User: The target is the PTS system glucose-specific EIIA component from Oceanobacillus iheyensis.

Target sequence: MFKNLFKIKEREPKEITVVAPITGEIIPLEEVPDPVFAQKMMGEGVAVKPANGEVISPVDGEVKLVFQTKHAIIVEAENNAEILIHIGLDTVNLEGEGFTAHVKDGDIVKVGDKLMSFDIATIEEKATSSITPIIISNTDNVREVKNIKVTEVTAGENQILQVIN

Starting nanobody, numbered sequentially along the chain: ELQLVESGGGLVQAGGSLTVSCAASGRTIINTVMGWSRQAPGKERELVAGISRGGRTVYADSVKGRFTISRDNAKNTLYLQMNSLKPEDTAMYYCAALGSLDDDEYFDVGSGYWGQGTQVTVSG

Predicted structure:
């Protein structure tokens, strides 16, 4: 009888699918040469070794944060999953060199919308790696993150993660 | 701007215990991935412990079972409890902000080390 009176915050699970935001080769997160990502301290996900410097929105949602140095962006999906796209490794130290943002905080986006461009050559010359983690940054607050098995991806075409929240 | 000030280092005998602290100011660390790194003379810096936004902890193999990282969000302070200390634990210990996902303009993932560190010396 009274179980429903004490269950004031329950909502139904909602699933979204994350498509590849960058064309390239999938790298399992555990194989990223950065222990913060590899040990999943930032959350569950995968990485992409990019074939080109175009970044598109992996979900329908809202741009939550374009980092000041433009090496990373967070998009919030319709189920409130937060997708962090962290372009390269140690790229905060480039202080914006080689990055261009095409969106700003608060912009509404759909899968395939252009988010960022980056210069692979600059990153590979001046940073640790162009390997780009794609992380569910609120992993601890969603119900489940599932990796979809895939090895080569084209931006906007391949599904790479499923997030249930 | 986030500032990290380490304290609590000192000289301790092998087998002893020590807690080092990291007081954060200028911003809350509740949404920041935090960690402890150490550097012994002539060696590269080593991440010894990390704590996620949600409280999940990781440890280097060399300290597993002996060191405990914790965070007190109300005091905006990070701790490293070090037990069963060995001479090879002798190092400068640095508090690190390893990544922030808030609207934080001066650090993010991989930004490294903060502050001056606190020396821990373990005598045999």
């Amino acid at each position: 009888m009274f179980k429903n009176l004490f269950k004031i915050k329950e909502r139904e699970p909602k699933e979204i699918t994350v498509v590849a935001p960058i064309t390239g080769e999938i790298i399992p997160l555990e194989e990223v040469p950065d222990p913060v990502f590899a040990q999943k301290m930032m959350g569950e996900g995968v990485a992409v070794k990019p074939a080109n410097g175009e970044v598109i929105s992996p979900v329908d949602g809202e741009v939550k944060l374009v980092f000041q140095t433009k090496h990373a962006i967070i998009v919030e999906a319709e189920n409130n999953a937060e997708i962090l796209i962290h372009i390269g490794l140690d790229t905060v130290n480039l202080e914006g060199e080689g990055f261009t943002a095409h969106v700003k905080d608060g912009d509404i986006v759909k899968v395939g919308d252009k988010l960022m461009s980056f210069d692979i050559a600059t990153i590979e010359e001046k940073a640790t790696s162009s390997i780009t983690p794609i992380i569910i940054s609120n992993t601890d607050n969603v119900r489940e993150v599932k990796n979809i098995k895939v090895t080569e991806v084209t931006a906007g075409e391949n599904q790479i993660l499923q997030v249930i929240n | 701007e986030l500032q990290l000030v380490e304290s609590g280092g000192g000289l301790v005998q092998a087998g002893g215990s020590l807690t080092v602290s990291c007081a954060a100011s200028g911003r809350t660390i509740i949404n920041t991935v935090m960690g402890w790194s150490r550097q012994a003379p002539g060696k590269e810096r080593e991440l010894v412990a990390g704590i996620s936004r949600g409280g999940r902890t990781v440890y280097a193999d060399s300290v597993k079972g002996r060191f405990t990282i914790s965070r007190d969000n109300a005091k905006n302070t990070l701790y490293l409890q070090m037990n069963s200390l060995k001479p090879e634990d002798t190092a400068m210990y640095y508090c690190a902000a390893l990544g922030s996902l808030d609207d934080d303009e001066y650090f993010d993932v991989g930004s490294g080390y903060w502050g001056q560190g606190t020396q821990v010396t373990v005598s045999g």

Reply: The structures and changes in binding described here are all predictions, not measurements.

User: What do S100D and D108S do in the binder's CDR3?

Reply: Ser100 has no steady contact, while Asp108 hydrogen-bonds to target His71 and rests against it and Val92. The pair is predicted to leave binding about the same. Ser108 bonds to target Asp90 instead, so one polar contact may replace another. The starting design remains the baseline.

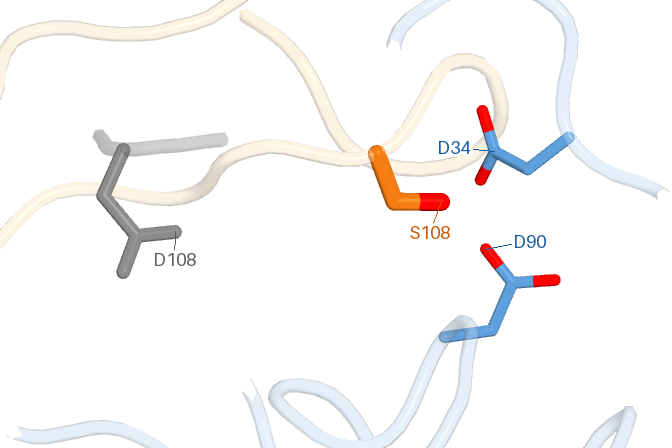
D108S near target Asp34 and Asp90, with the old binder laid onto the new pose, the old side chain gray, the new one orange and target residues blue. Throughout, dashed lines are the polar contacts of just the one model drawn; the discussion ignores those that don't recur across predictions.

User: How about R56T with L101V?

Reply: Arg56 in CDR2 hydrogen-bonds to the backbone of target Lys40, and Leu101 in CDR3 touches target Met42, Ile74 and Leu84. Predicted binding hardly moves, so neither mutation is kept. Val101 retains only Ile74. Thr56 bonds to target Asp140, perhaps offsetting the bond that binder Gly54 loses there.

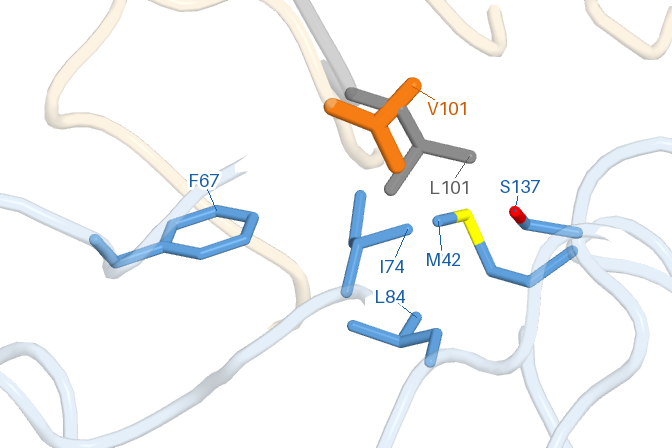
L101V among target Met42, Ile74 and Leu84.

User: And S100D alone?

Reply: Ser100 has no lasting partner, and the mutation is predicted to make little difference to binding. Aspartate finds no partner either, which probably explains why its charge is tolerated. The baseline stands.

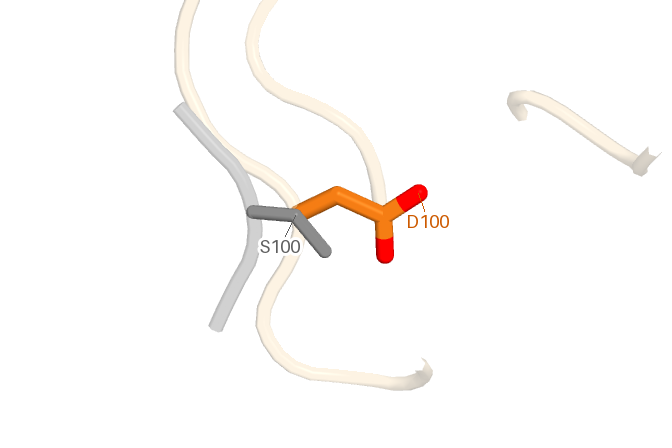
S100D, with no target residue close enough to draw.

User: What happens with I51W, L98E and S111W?

Reply: Ile51 in CDR2 grazes target Met41. In CDR3, Leu98 lies against target Val36 and Ser111 brushes target Val92. Binding is predicted to stay level, and nothing carries forward. In a shifted pose, Trp51 still only grazes Met41, Glu98 skims target Met42, and Trp111 takes over Val36, possibly making up for the lost leucine.

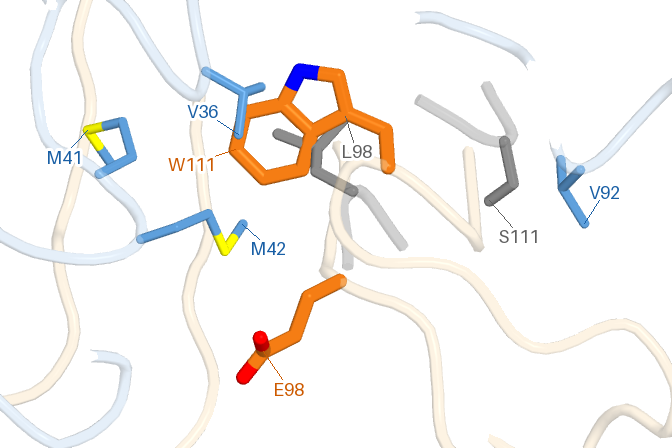
L98E and S111W with target Val36, Met41, Met42 and Val92.

User: What about M34V, R53L and R56Y?

Reply: Met34 in CDR1 just reaches target Met41, while Arg53 and Arg56 in CDR2 hydrogen-bond to the target backbone at Ser137 and Lys40, respectively. Predicted binding is essentially unchanged, so the baseline holds. Val34 remains marginal. Leu53 meets target Met42 and Ser137 and bonds backbone to backbone with Met41, while Tyr56 keeps the Lys40 bond. These contacts may stand in for those of the arginines.

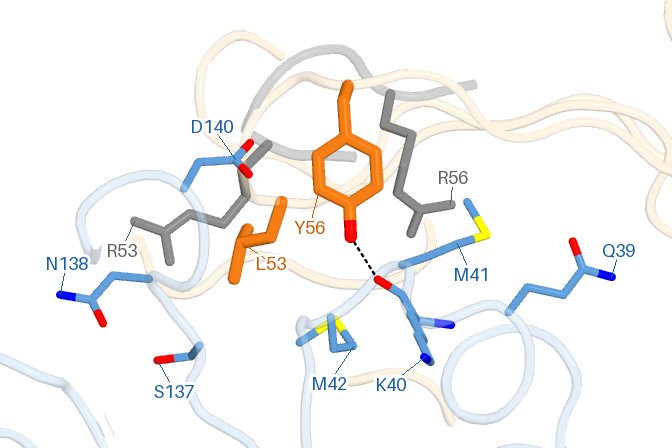
R56Y and R53L beside target Lys40, Met41, Met42, Ser137 and Asp140.

User: How does the trial of L98F, D108S and G112D go?

Reply: Within CDR3, Leu98 touches target Val36, Asp108 engages target His71 and Val92, and Gly112 has no stable contact. This combination is predicted to improve binding and becomes the baseline. Phe98 spans target Val36 and Met41, Ser108 keeps Val92, and Asp112 stays free. Binder Arg53 also gains a salt bridge to target Glu82. An aromatic ring may cover the hydrophobic patch more fully, though this trial cannot separate the three mutations.

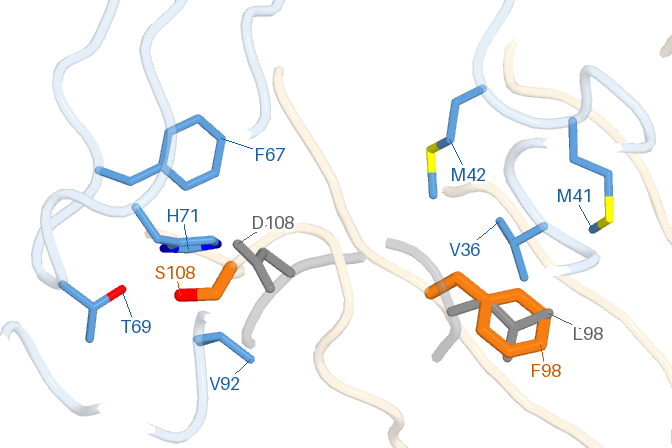
D108S and L98F with target Val36, Met41, His71 and Val92.

User: What follows from V58L, Y106Q and V109F?

Reply: Val58 in CDR2 contacts target Gln39 and Met41. In CDR3, Tyr106 lies on target Leu65 and Phe67, and Val109 sits among target Phe37, Met42 and His86. The set is predicted to impair binding severely and is dropped. Yet Leu58 keeps its neighbors, Gln106 hydrogen-bonds to the target backbone, and Phe109 adds target Val36 and Leu84. Binder Arg53 loses its salt bridge, but the contacts do not clearly explain so large a decline.

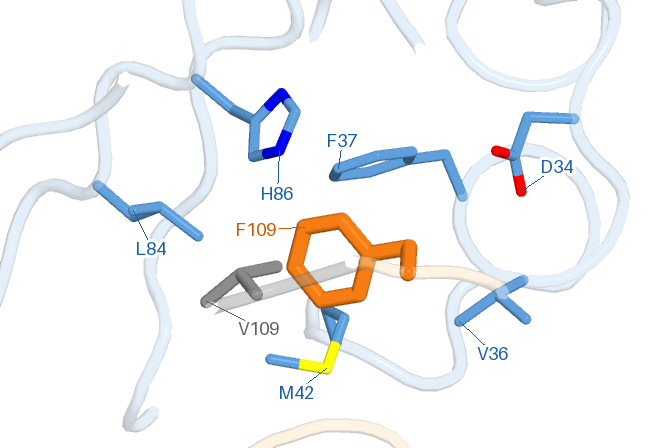
V109F among target Val36, Phe37, Met42, Leu84 and His86, with the old binder laid onto the new pose.

User: And R53T, S108N and V109N?

Reply: Arg53 links to target Glu82 and Ser137, Ser108 touches target Val92, and Val109 meets target Phe37, Met42 and His86. These mutations are predicted to diminish binding greatly, so the baseline stays. The pose shifts, Thr53 has no steady partner, and Asn108 remains on Val92. Asn109 bonds to target Asp34 and the Asp90 backbone but leaves Met42. Losing the arginine's interactions, or placing an amide among hydrophobic groups, could be responsible.

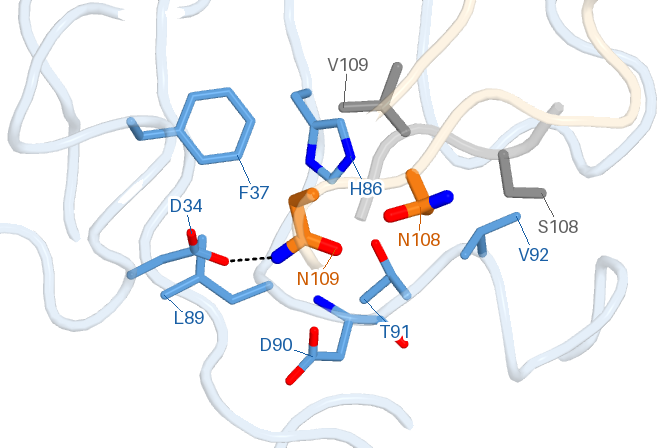
V109N and S108N near target Asp34, Phe37, Asp90 and Val92, with the old binder laid onto the new pose.

User: What about V33E with S108L?

Reply: Val33 in CDR1 nestles against target Met41 and Met42, and Ser108 against target Val92. The pair is predicted to impair binding sharply and is discarded. No reliable pose emerges, so new contacts cannot be assigned. Burying a carboxylate against methionines is a plausible cost, though Leu108 may contribute.

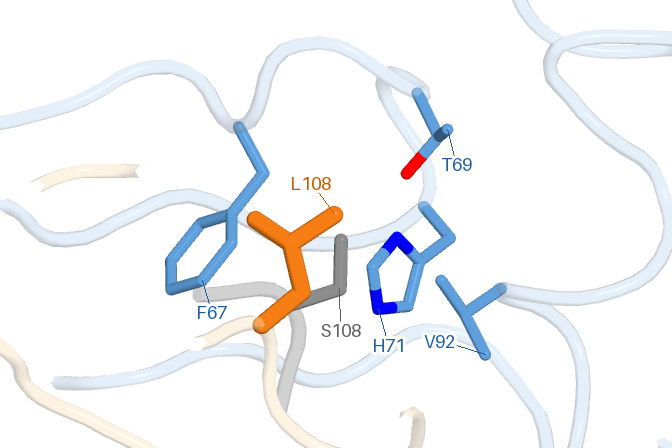
S108L with target Phe67, Thr69, His71 and Val92.

User: What does L101V do by itself?

Reply: In this baseline, Leu101 rests on target Ile74. Valine is predicted to boost binding and is carried forward. It touches the same residue, so the contacts leave the gain unexplained. Its earlier pairing with R56T shows no such benefit, suggesting that the effect depends on the accompanying mutations.

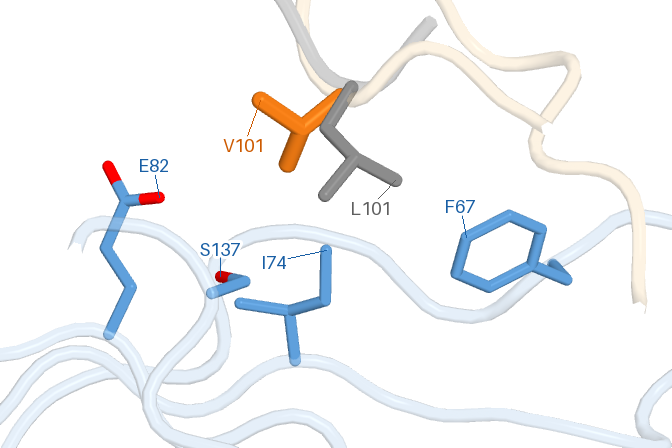
L101V near target Phe67, Ile74, Glu82 and Ser137.

User: How do F98L, D102S and S108D fare?

Reply: Phe98 covers target Val36 and Met41, Asp102 in CDR3 has no regular contact, and Ser108 now touches target His86. Together they are predicted to diminish binding, and none is kept. Leu98 retains both partners, Ser102 grazes target Leu65, and Asp108 hydrogen-bonds to target His71 and His86. Binder Arg53 loses its salt bridge. That loss, or thinner coverage from leucine, may outweigh the new bonds.

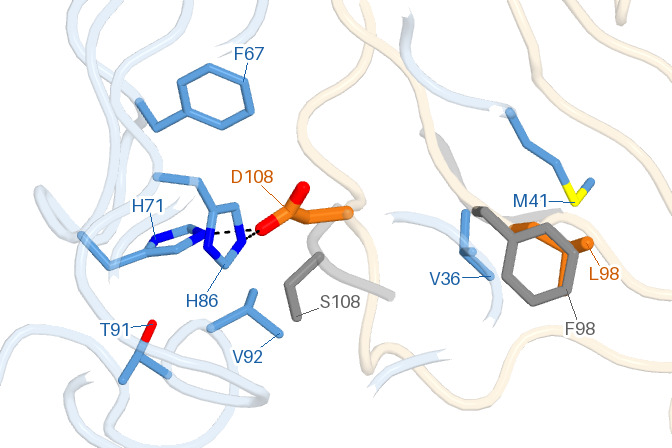
S108D and F98L with target Val36, Met41, His71 and His86.

User: And if S108D is the only mutation?

Reply: Ser108 again starts against target His86. Binding is predicted to hold roughly steady, so serine stays. Asp108 bonds to target His71 and His86, perhaps only repaying the cost of stripping water from its charge. This points to F98L or D102S as the likelier cause of the previous decline.

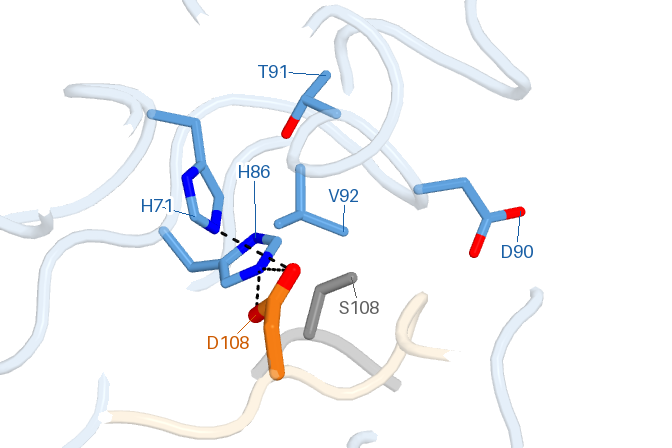
S108D beside target His71, His86 and Val92.

User: What comes of D103W and E105Y?

Reply: Both lie in CDR3, where Asp103 brushes target Leu65 and Glu105 has no persistent contact. The pair is predicted to improve binding and enters the baseline. The pose shifts, placing Trp103 on target Ile74, binder Val101 on target Phe67 and binder Ser108 on Leu65. Tyr105 stays unengaged, so the indole's hydrophobic packing seems the likelier contributor.

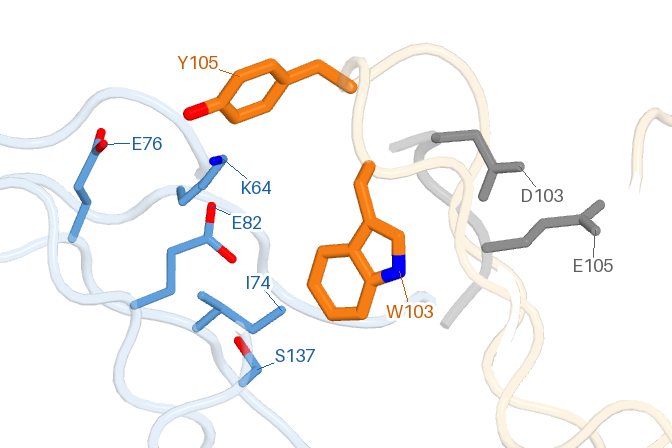
D103W and E105Y with target Lys64, Ile74, Glu76 and Glu82, the old binder laid onto the new pose.

User: What about V33M, V58Y and W103S?

Reply: Val33 touches target Met41 and Met42, Val58 also meets Met41, and Trp103 lies on target Ile74. This trial is predicted to diminish binding heavily, leaving the baseline in place. It yields no dependable pose. Larger side chains might crowd the methionines while serine gives up the indole's packing, but these effects cannot be separated.

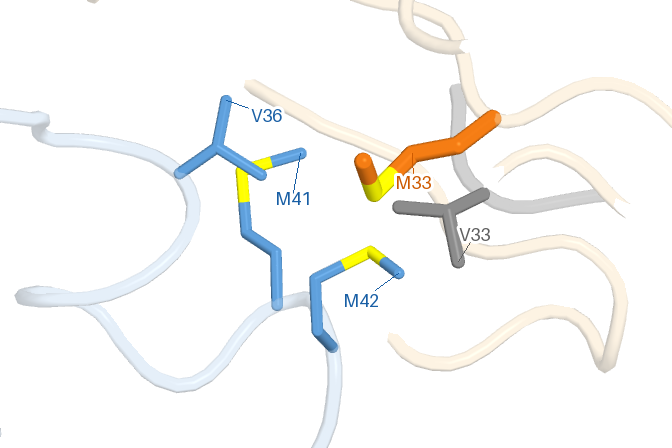
V33M near target Val36, Met41 and Met42.

User: How does F98M compare?

Reply: Phe98 sits across target Val36 and Met41. This single mutation is predicted to impair binding drastically, so phenylalanine stays. The pose is too uncertain to show new contacts. Since methionine is also hydrophobic, the rigid, flat shape of the ring probably matters in this design.

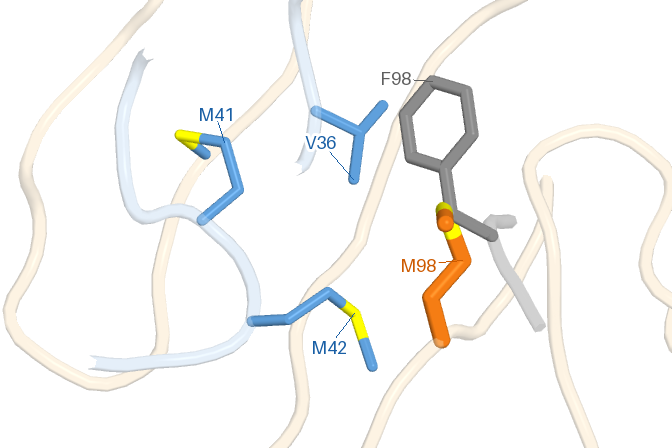
F98M with target Val36, Met41 and Met42.

User: What does W103D do?

Reply: Trp103 leans on target Ile74. Restoring aspartate is predicted to diminish binding, and tryptophan is retained. The pose moves, Asp103 settles against target Leu65, and binder Val101 swaps target Phe67 for Ile74. Because binder Tyr105 is still present, this trial isolates a benefit from tryptophan, plausibly its broad nonpolar face against the target strand.

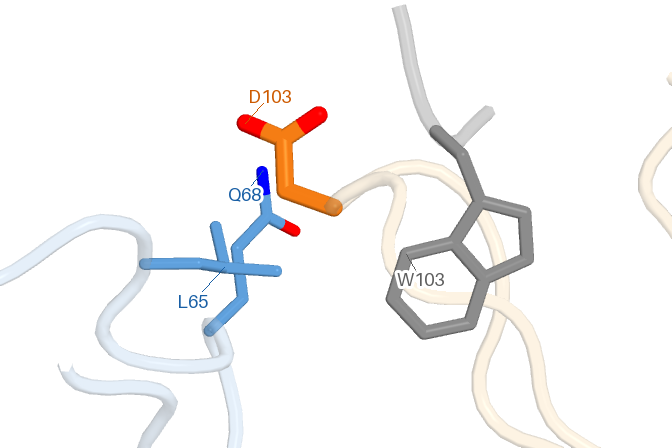
W103D near target Leu65 and Gln68, with the old binder laid onto the new pose.

User: And G50F, R56D and Y105L?

Reply: Gly50 in CDR2 skims target Met41, Arg56 bonds to the target Lys40 backbone and forms a salt bridge with target Asp140, and Tyr105 has no steady partner. The combination is predicted to impair binding greatly and is set aside. With no trustworthy pose, reasons are tentative: Asp56 could repel Asp140, and Phe50 may lack room.

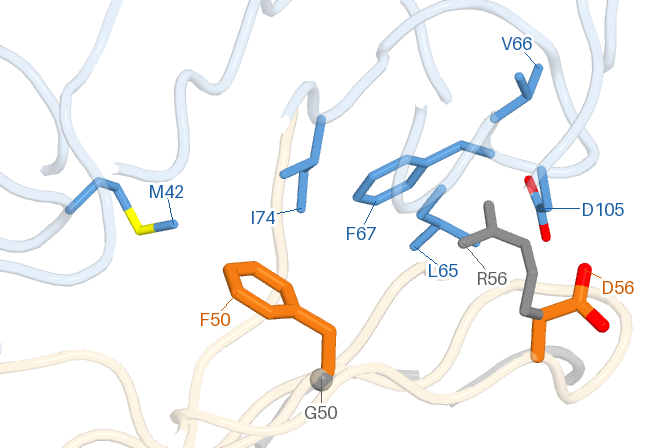
R56D and G50F with target Met42, Leu65, Phe67 and Ile74, the old binder laid onto the new pose.

User: What happens with R53Y and G110A?

Reply: Arg53 pairs with target Glu82 and bonds to the Ser137 backbone, while Gly110 in CDR3 lightly touches target Phe67, His71 and Val92. The two are predicted to diminish binding steeply, and neither is kept. No pose is reliable enough to interpret. Tyrosine cannot supply the salt bridge, and alanine may crowd or restrict the loop, so either could matter.

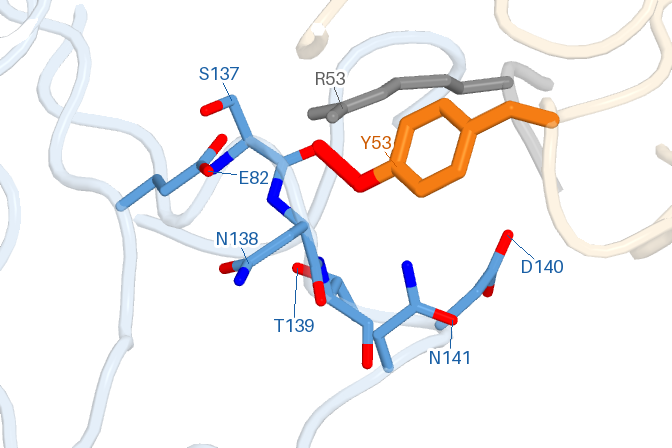
R53Y near target Glu82, Ser137 and Asp140.

User: Which design is best overall?

Reply: The one carrying L98F, L101V, D103W, E105Y, D108S and G112D, all in CDR3. Together they are predicted to improve binding greatly over the start, with a confidently modelled interface.

Final sequence: ELQLVESGGGLVQAGGSLTVSCAASGRTIINTVMGWSRQAPGKERELVAGISRGGRTVYADSVKGRFTISRDNAKNTLYLQMNSLKPEDTAMYYCAAFGSVDWDYYFSVGSDYWGQGTQVTVSG

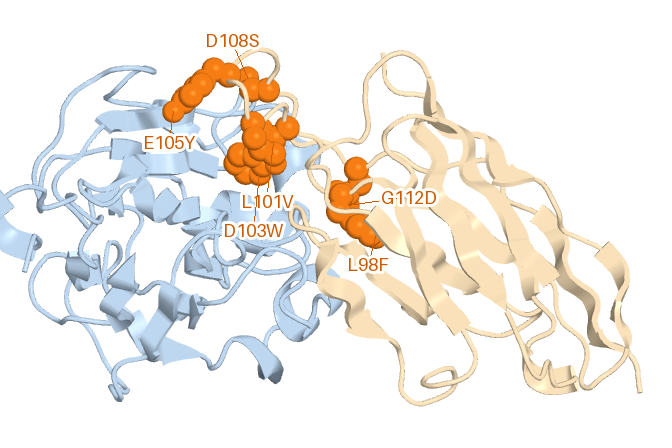
The final complex, with the target pale blue, the binder pale orange and side chains that differ from the start as orange spheres.

User: What does this target want from a binder?

Reply: The predictions favor covering two hydrophobic areas. Around target Val36, Met41 and Met42, they favor aromatic Phe98 alongside compact Val33 and Val58, with framework Leu47 also touching Met41. Across target Leu65, Phe67 and Ile74, they favor small, branched Val101 and broad Trp103. Single mutations support the choices at binder positions 98, 101 and 103.

CDR2 supplies the polar contacts: Arg53 and Arg56 pair with target Glu82 and Asp140, and binder Ser52 and Gly54 also hydrogen-bond to Asp140. Positive charge suits this acidic edge, although the starting design tolerates leucine and tyrosine in place of the arginines. Binder position 108 accepts serine or aspartate, so extra hydrogen bonds need not strengthen predicted binding.

The predictions argue against methionine at binder position 98 and aspartate at 103. More tentatively, since these mutations come in groups, they disfavor negative charge at 33 or 56, added bulk at 33, 50, 58 or 110, threonine or tyrosine at 53, and phenylalanine or asparagine in place of Val109.